# Design review of a nanobody against YffB

The target is protein YffB from Burkholderiales, possibly a single domain of it.

Target sequence: MDEWQNRDMITLYGIPNCDTVKKARAWLDSQGLAYTFHNFKRQGVPLDRIPVWSQALGWERLINRQGMTWQKLTDKQKADAGKLAGAMALMQAESSVIKRPIVEWQDPITTTITLGFDTQTWSMQADELKDNERRASLAKAAG

Starting nanobody, numbered sequentially along the chain: QVQLQESGGGLVQAGGSLRLSCAASGNISSNIFMGWYRQAPGKEREFVAAIYGEEYTIYADSVKGRFTISRDNAKNTVYLQMNSLKPEDTAVYYCASYLLRYWGQGTQVTVSS

Backbone model:
Amino acid sequence: MDEWQNRDMITLYGIPNCDTVKKARAWLDSQGLAYTFHNFKRQGVPLDRIPVWSQALGWERLINRQGMTWQKLTDKQKADAGKLAGAMALMQAESSVIKRPIVEWQDPITTTITLGFDTQTWSMQADELKDNERRASLAKAAG
Amino acid sequence: QVQLQESGGGLVQAGGSLRLSCAASGNISSNIFMGWYRQAPGKEREFVAAIYGEEYTIYADSVKGRFTISRDNAKNTVYLQMNSLKPEDTAVYYCASYLLRYWGQGTQVTVSS
């Protein structure tokens, strides 16, 4: 069985005009960390990733119920989003409702999913990623 | 430690049907996402379908209306019923557990015109 391995160690999902996403991308740049950015508006909401995020974070946490996009929904749309099926449909139809950024921290051993931007938590994640890369490189050279 | 084993692949003529099975060797809660992906030669692996519990399903646009994902919790098995098959559906099909983030070994589906 293969692990869920991707090309980049860090994949950041969001909308480029979002202040939090801009800050997150600037922080990664300042740390010299390579990442892939997935733009919901240009590339769509990735159907294959929503189950991953939902399983890791809880699907209810993915939706921002405090923003303008949510406020403009009909009462039926809001009620439907109280169930998994409606929430999934809403996220695909209205990507602006998705909390952002969603970040996949992939390393040779584990993958961690985070939501939002927090420098303290992200510093710990980045350090762990770099340490795991060092250990993996040393193990490969020794073997 | 859960292992996923796909079966049910084979050669079928266009317009035909196949049913894939994914048996899990361990306790898989019905409250997790399970899914199917496929990979054609020279192409990236792509999403086909996912199921949460017994009732919530997600399908790629290319298979919607033709494929049905389901699960039998008593048998710890996920199924993919593939109807109205097209040559474009030719690929190795992989079962996935989103909780465990593992792929199965894959089962070959070949659709001839």
């Amino acid at each position: 069985m293969d692990e869920w391995q991707n090309r980049d160690m860090i994949t950041l999902y969001g909308i480029p005009n979002c202040d939090t996403v801009k800050k997150a991308r600037a922080w990664l740049d300042s740390q010299g960390l390579a990442y892939t950015f997935h733009n919901f508006k240009r590339q769509g909401v990735p159907l294959d990733r929503i189950p991953v995020w939902s399983q890791a974070l809880g699907w209810e946490r993915l939706i921002n119920r405090q923003g303008m996009t949510w406020q403009k929904l009909t009462d039926k749309q809001k009620a439907d989003a109280g169930k998994l099926a409606g929430a999934m449909a809403l996220m695909q139809a209205e990507s602006s409702v998705i909390k952002r950024p969603i970040v996949e921290w992939q390393d040779p051993i584990t993958t961690t999913i985070t939501l939002g931007f927090d420098t303290q938590t992200w510093s710990m994640q980045a350090d762990e990623l770099k340490d795991n890369e060092r250990r993996a490189s040393l193990a490969k050279a020794a073997g | 430690q859960v292992q996923l084993q796909e079966s049910g692949g084979g050669l079928v003529q266009a317009g035909g049907s196949l049913r894939l099975s994914c048996a899990a060797s361990g306790n898989i809660s019905s409250n997790i996402f399970m899914g199917w992906y496929r990979q054609a030669p020279g192409k990236e692996r792509e999403f086909v379908a996912a199921i949460y519990g017994e009732e919530y399903t997600i399908y790629a646009d290319s298979v919607k209306g033709r494929f049905t994902i389901s699960r039998d919790n008593a048998k710890n098995t996920v199924y993919l019923q593939m109807n109205s098959l097209k040559p474009e559906d030719t690929a190795v099909y992989y079962c996935a557990s989103y909780l465990l983030r593992y792929w199965g070994q894959g089962t070959q589906v070949t659709v001839s015109s």

All structures and binding effects described here are inferred by computation, not observed.

Design 1. The L99G, R101E variant is predicted to bind less strongly than the incumbent, here the starting nanobody. In the incumbent's CDR3, L99 grazes target Q55 and R101 rests on target T111; the variant has no reliable pose. Glycine may loosen the loop and glutamate reverses a charge, but the effects cannot be separated. Neither edit is kept.

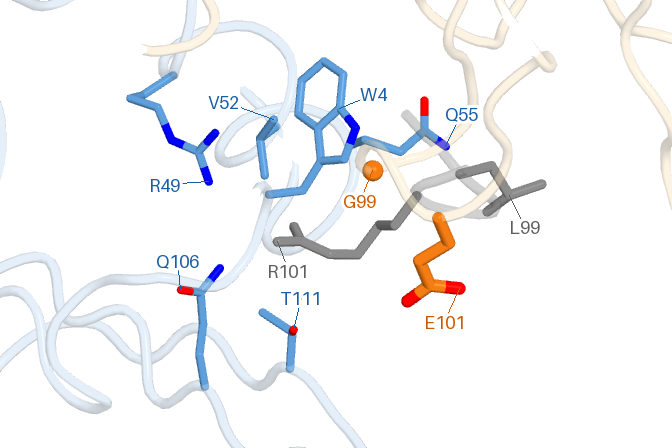
R101E and L99G near target V52, Q55 and T111, with old side chains gray, new ones orange and target residues blue. Dashes in these pictures mark polar contacts in a single prediction; the text goes by what most predictions agree on, which may be fewer bonds.

Design 2. Given I32Y in CDR1 and Y98F in CDR3, the binder is expected to engage the target less readily. I32 lies against target Q55 and Y98 against target V52, but the variant's placement is uncertain. Either the added bulk at 32 or the missing hydroxyl at 98 could be responsible. The incumbent stays.

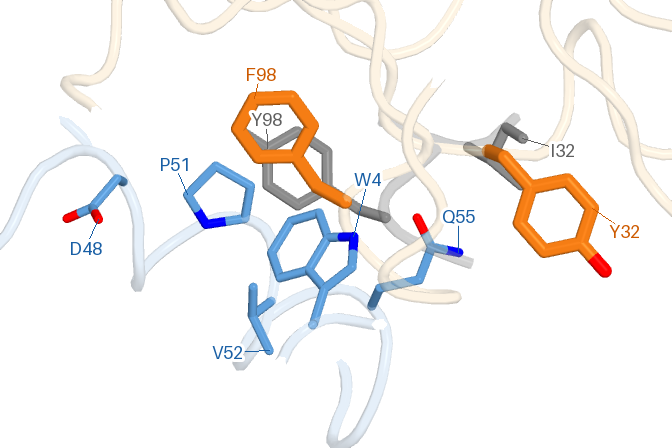
Y98F and I32Y, laid onto the earlier design's pose, near target P51, V52 and Q55.

Design 3. If Y56D in CDR2 and Y98S in CDR3 are tested together, they are predicted to come out behind the incumbent. Y56 covers a hydrophobic patch at target L84, A85 and M88, while Y98 meets target V52. No dependable pose remains without the two rings. Aspartate plausibly suits that patch poorly, though serine may also contribute. Both edits are dropped.

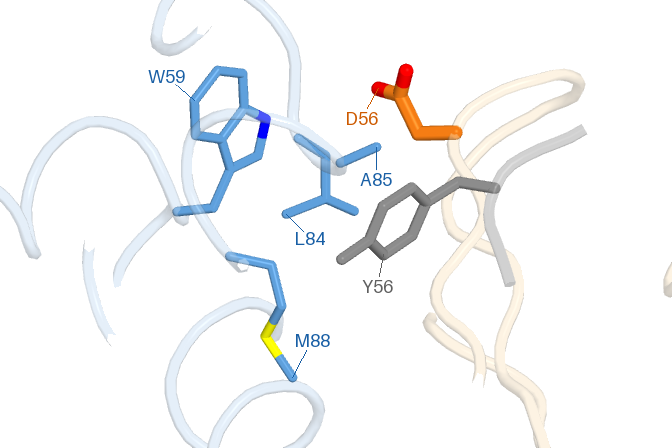
Y56D beside target W59, L84, A85 and M88.

Design 4. Carrying N31L and I32K in CDR1, the binder outperforms the incumbent in predicted binding. Position 31 only brushes target Q55, before and after. K32 keeps the isoleucine's packing on Q55 and adds a backbone hydrogen bond to it, while binder I58 gains contact with target L47. The pair may seat the loop more favorably, and it becomes the incumbent.

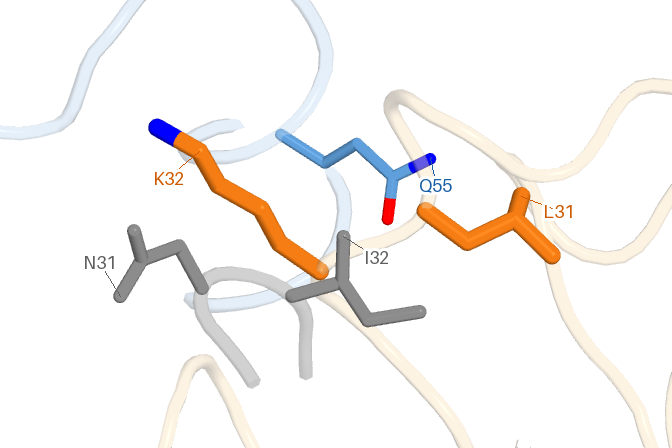
I32K and N31L beside target Q55.

Design 5. For L99F and L100A in CDR3, the prediction is much looser binding. In the incumbent, L99 nestles among target V52, A56, T111 and I113, and L100 also meets V52. The variant cannot be placed with confidence. A rigid ring may fit this largely nonpolar surface less well, and alanine offers less to cover it. Neither edit is kept.

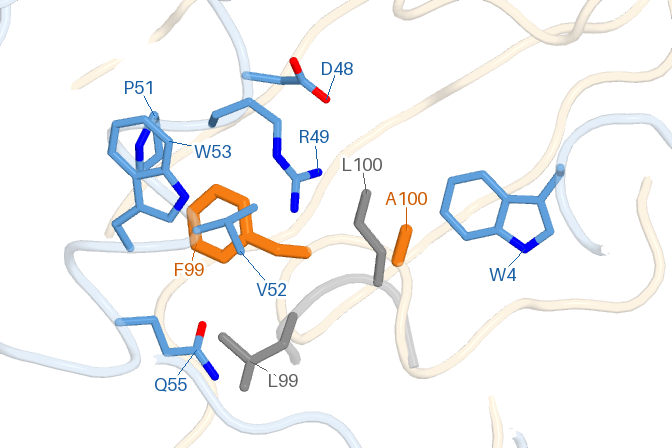
L99F and L100A, laid onto the earlier design's pose, near target W4, V52 and Q55.

Design 6. With Y56L alone, the modelled association deteriorates sharply. The CDR2 tyrosine lies across target L84, A85 and M88, whereas leucine yields no trustworthy pose. Together with design 3, this suggests that hydrophobicity is not enough and that the patch prefers tyrosine's broad, flat ring. Y56 stays.

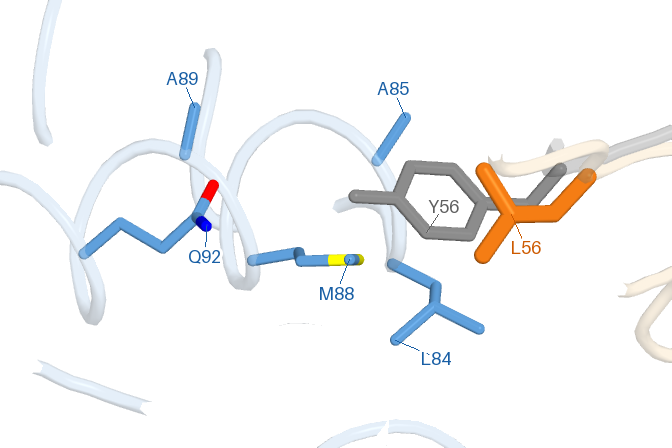
Y56L near target L84, A85 and M88.

Design 7. The Y59V variant seems, by computation, to bind more strongly than the incumbent. At this CDR2 position, tyrosine and valine both make only glancing contact with target L47, so the contacts do not explain the gain. Valine's preference for strand conformations might help indirectly. The edit is carried forward.

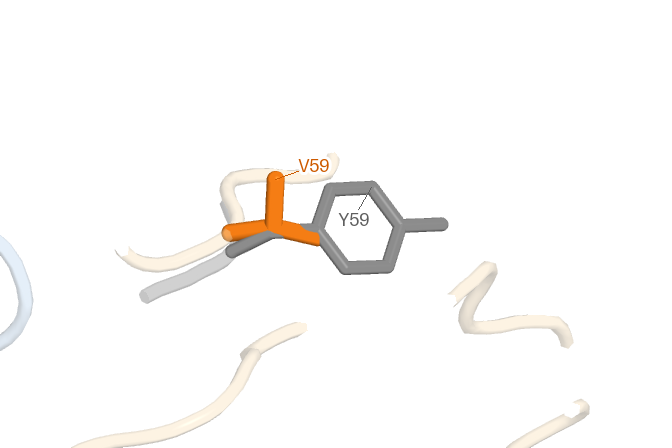
Y59V, with no target residue close enough to be drawn.

Design 8. Given L100I in CDR3, the binder is predicted to bind less readily. Leucine reaches target W4 and V52, while isoleucine holds no steady contact. Binder Y98 picks up target A56, and binder R101 target D107 and P108, but binder F33 loses its packing on Q55 and L99 loses both Q55 and A56. Branching nearer the backbone may unsettle the loop. L100 stays.

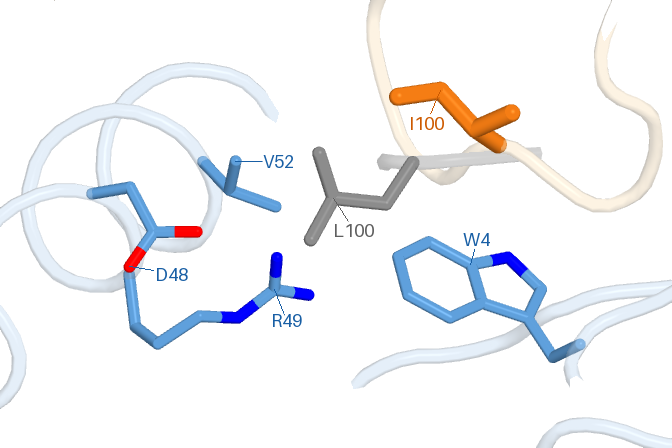
L100I near target W4, R49 and V52.

Design 9. If Y52I in CDR2 is tested, the prediction puts it far behind the incumbent. Y52 sits against target P51, S54, Q55 and L84 and hydrogen-bonds to the S54 backbone. Isoleucine has neither ring nor hydroxyl, which probably explains why no convincing pose emerges. The edit is dropped.

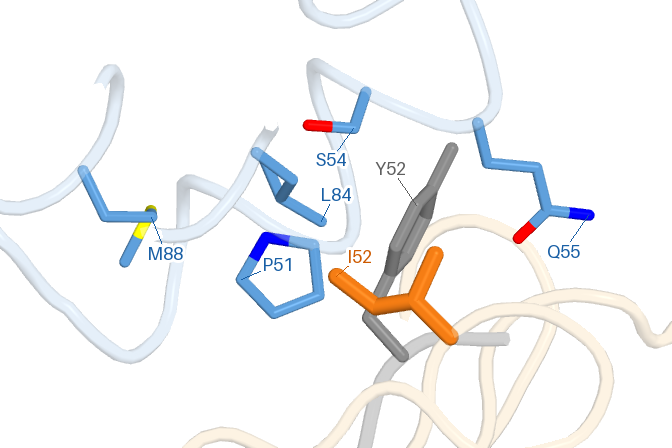
Y52I among target P51, S54, Q55 and L84.

Design 10. Carrying V59Y in CDR2 and R101V in CDR3, the binder underperforms the incumbent in modelled binding. Position 59 still hardly reaches target L47. R101 hydrogen-bonds to the backbone of target D107, P108 and I109 and leans on I109 and T110; valine meets only T111. Those lost bonds need not be the cause, since V59Y also undoes the gain of design 7. The incumbent stays.

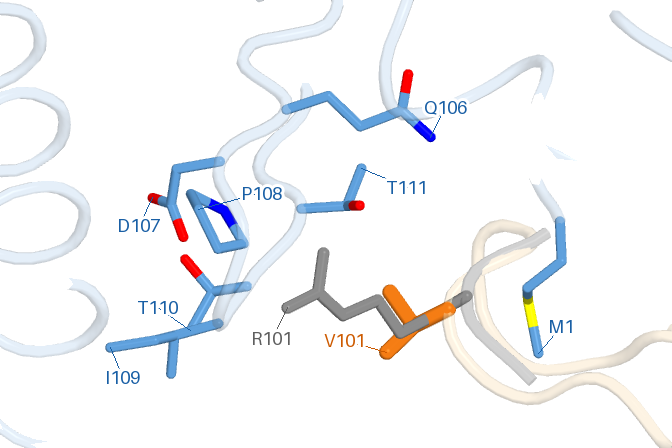
R101V beside the target stretch from Q106 to T111.

Design 11. For Y98H and R101N in CDR3, the prediction is tighter binding. H98 settles against target Q55, which Y98 only skims in the incumbent. N101 trades the arginine's contacts along target D107 to T110 for packing on T111, so those backbone hydrogen bonds appear dispensable. A compact polar ring may suit the glutamine, but neither edit can be credited alone. Both are carried forward.

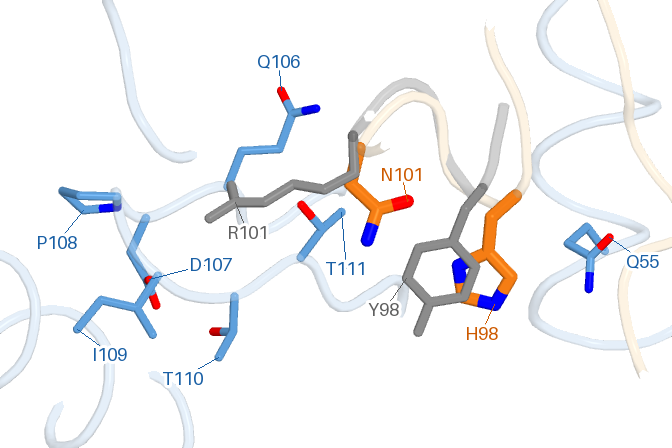
R101N and Y98H near target Q55 and Q106 to T111.

Design 12. With L99F and L100T in CDR3, the computed association deteriorates greatly. F99 meets the same target residues as leucine: Q55, A56, T111 and I113. T100 exchanges packing on target V52 for a hydrogen bond to target R49. Binder I58 gains target P51, but binder H98 loses Q55. The new polar bond may be poor payment for uncovering V52, although F99 could share the blame. Both leucines stay.

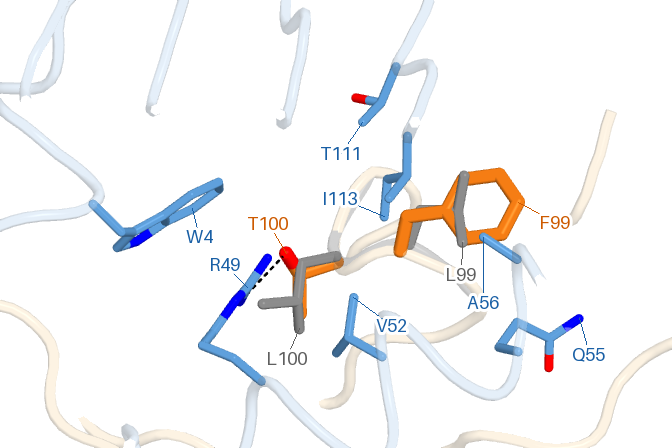
L99F and L100T near target R49, V52, Q55, A56, T111 and I113.

Design 13. The L31R, K32A variant is predicted to bind far less strongly than the incumbent. In CDR1, position 31 remains marginal at target Q55, while A32 loses the backbone hydrogen bond K32 makes there. Binder S30 loses its own bond to Q55, F33 its packing on Q55, and L99 its contact with target I113. A new contact between framework Y94 and target W4 does not compensate. The disturbance seems to spread beyond the edited residues, and neither edit is kept.

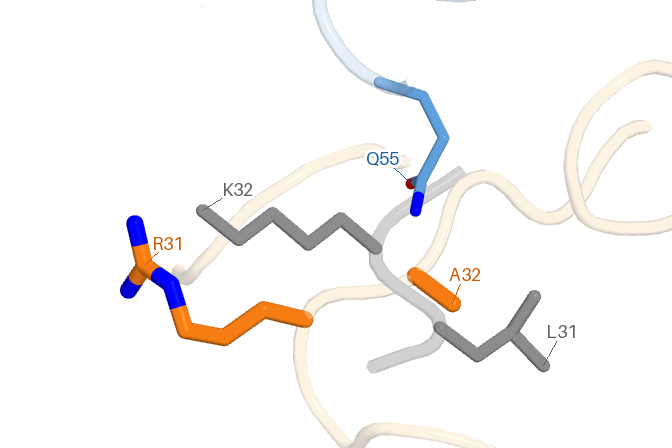
K32A and L31R beside target Q55.

Design 14. Given K32I, which restores the starting CDR1 residue, the binder is expected to bind much less readily. K32 has a backbone hydrogen bond to target Q55; with isoleucine, the pose becomes unreliable. This single edit shows that position 32 matters in the incumbent. Because the bond uses backbone, lysine probably helps by favoring the loop shape that permits it. K32 stays.

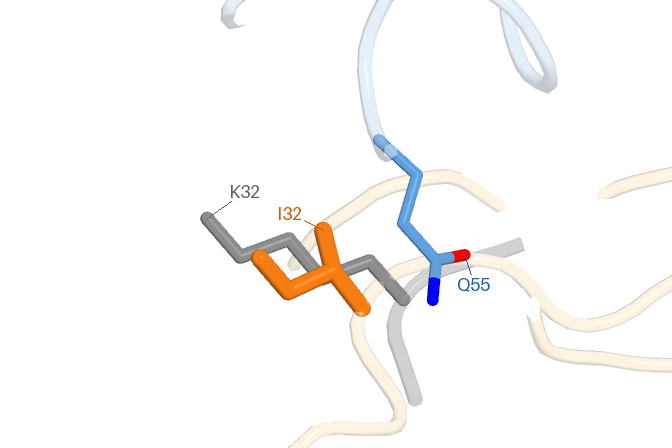
K32I beside target Q55.

Design 15. If K32E in CDR1 and H98Y in CDR3 are tested, they are predicted to come out far behind the incumbent. E32 only grazes target Q55, without lysine's backbone bond. Y98 spreads over target P51, V52 and Q55, where histidine meets only Q55. The pose shifts, however: binder S30 and F33 lose their backbone bonds to Q55, and F33 leaves V52. Wider contact at 98 apparently cannot offset a displaced CDR1. Both edits are dropped.

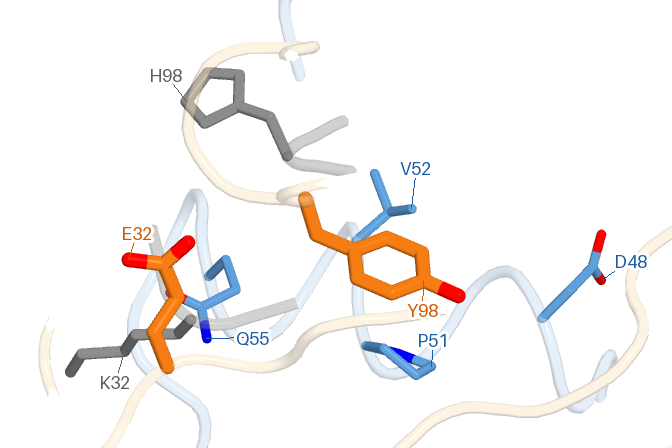
H98Y and K32E near target P51, V52 and Q55.

Design 16. Carrying S30E in CDR1, the binder roughly matches the incumbent in predicted binding. Serine and glutamate make the same backbone hydrogen bond to target Q55, which suggests that the side chain matters little here. With no clear gain, S30 stays.

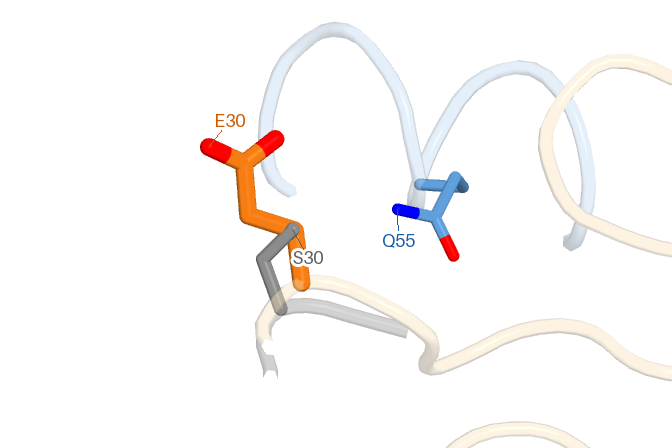
S30E beside target Q55.

Design 17. For Y52W in CDR2 and N101T in CDR3, the prediction is far looser binding. Y52 fits against target P51, S54, Q55, L84 and M88 and bonds to the S54 backbone, while N101 rests on target T111. The variant has no credible pose. Tryptophan is larger and, like isoleucine in design 9, lacks the hydroxyl, making it the likelier cause, though N101T is not isolated. Neither edit is kept.

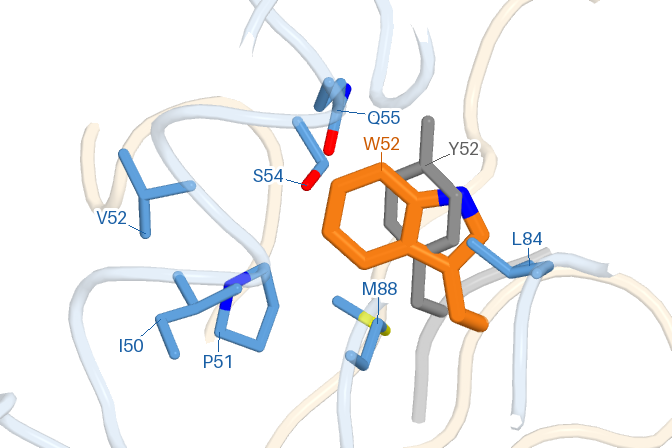
Y52W among target P51, S54, Q55, L84 and M88.

The best design overall is design 11, which carries N31L, I32K, Y59V, Y98H and R101N. Its modelled interface is confident, and it is predicted to bind far better than the starting nanobody.

Final sequence: QVQLQESGGGLVQAGGSLRLSCAASGNISSLKFMGWYRQAPGKEREFVAAIYGEEYTIVADSVKGRFTISRDNAKNTVYLQMNSLKPEDTAVYYCASHLLNYWGQGTQVTVSS

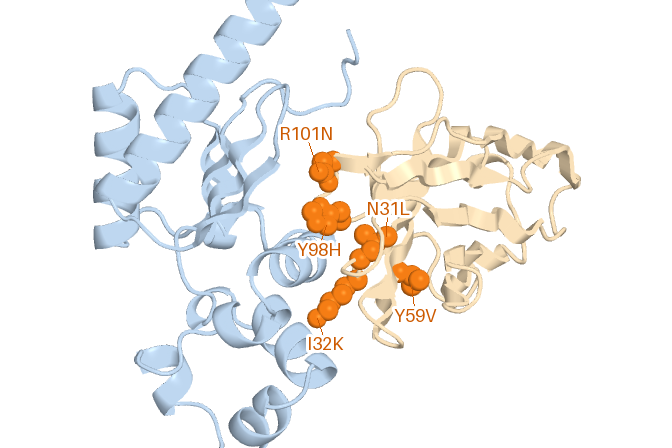
The final complex, with the target pale blue, the binder pale orange and the side chains that differ from the start as orange spheres.

The predictions favor a binder organized around target Q55. The CDR1 residues S30, K32 and F33 make backbone hydrogen bonds to it, and F33 also covers target P51 and V52. Lysine is preferred at 32, while 30 tolerates glutamate. In CDR2, tyrosine is favored at 52, for its ring and its bond to the target S54 backbone, and at 56, over target L84, A85 and M88. Valine is favored at 59 for reasons the contacts leave open.

In CDR3, the predictions favor leucine at 99, against target Q55, A56, T111 and I113, and at 100, against target V52. H98 on Q55 and N101 on T111 are supported only as a pair. The binder's Y37, F47 and I58 meet target L47 or D48, and its Q39 and R45 meet target W4, but none of these is varied.

The predictions argue against replacing either tyrosine or either CDR3 leucine, even with a similarly hydrophobic residue, and against edits that gain contacts elsewhere at the cost of CDR1's hold on Q55.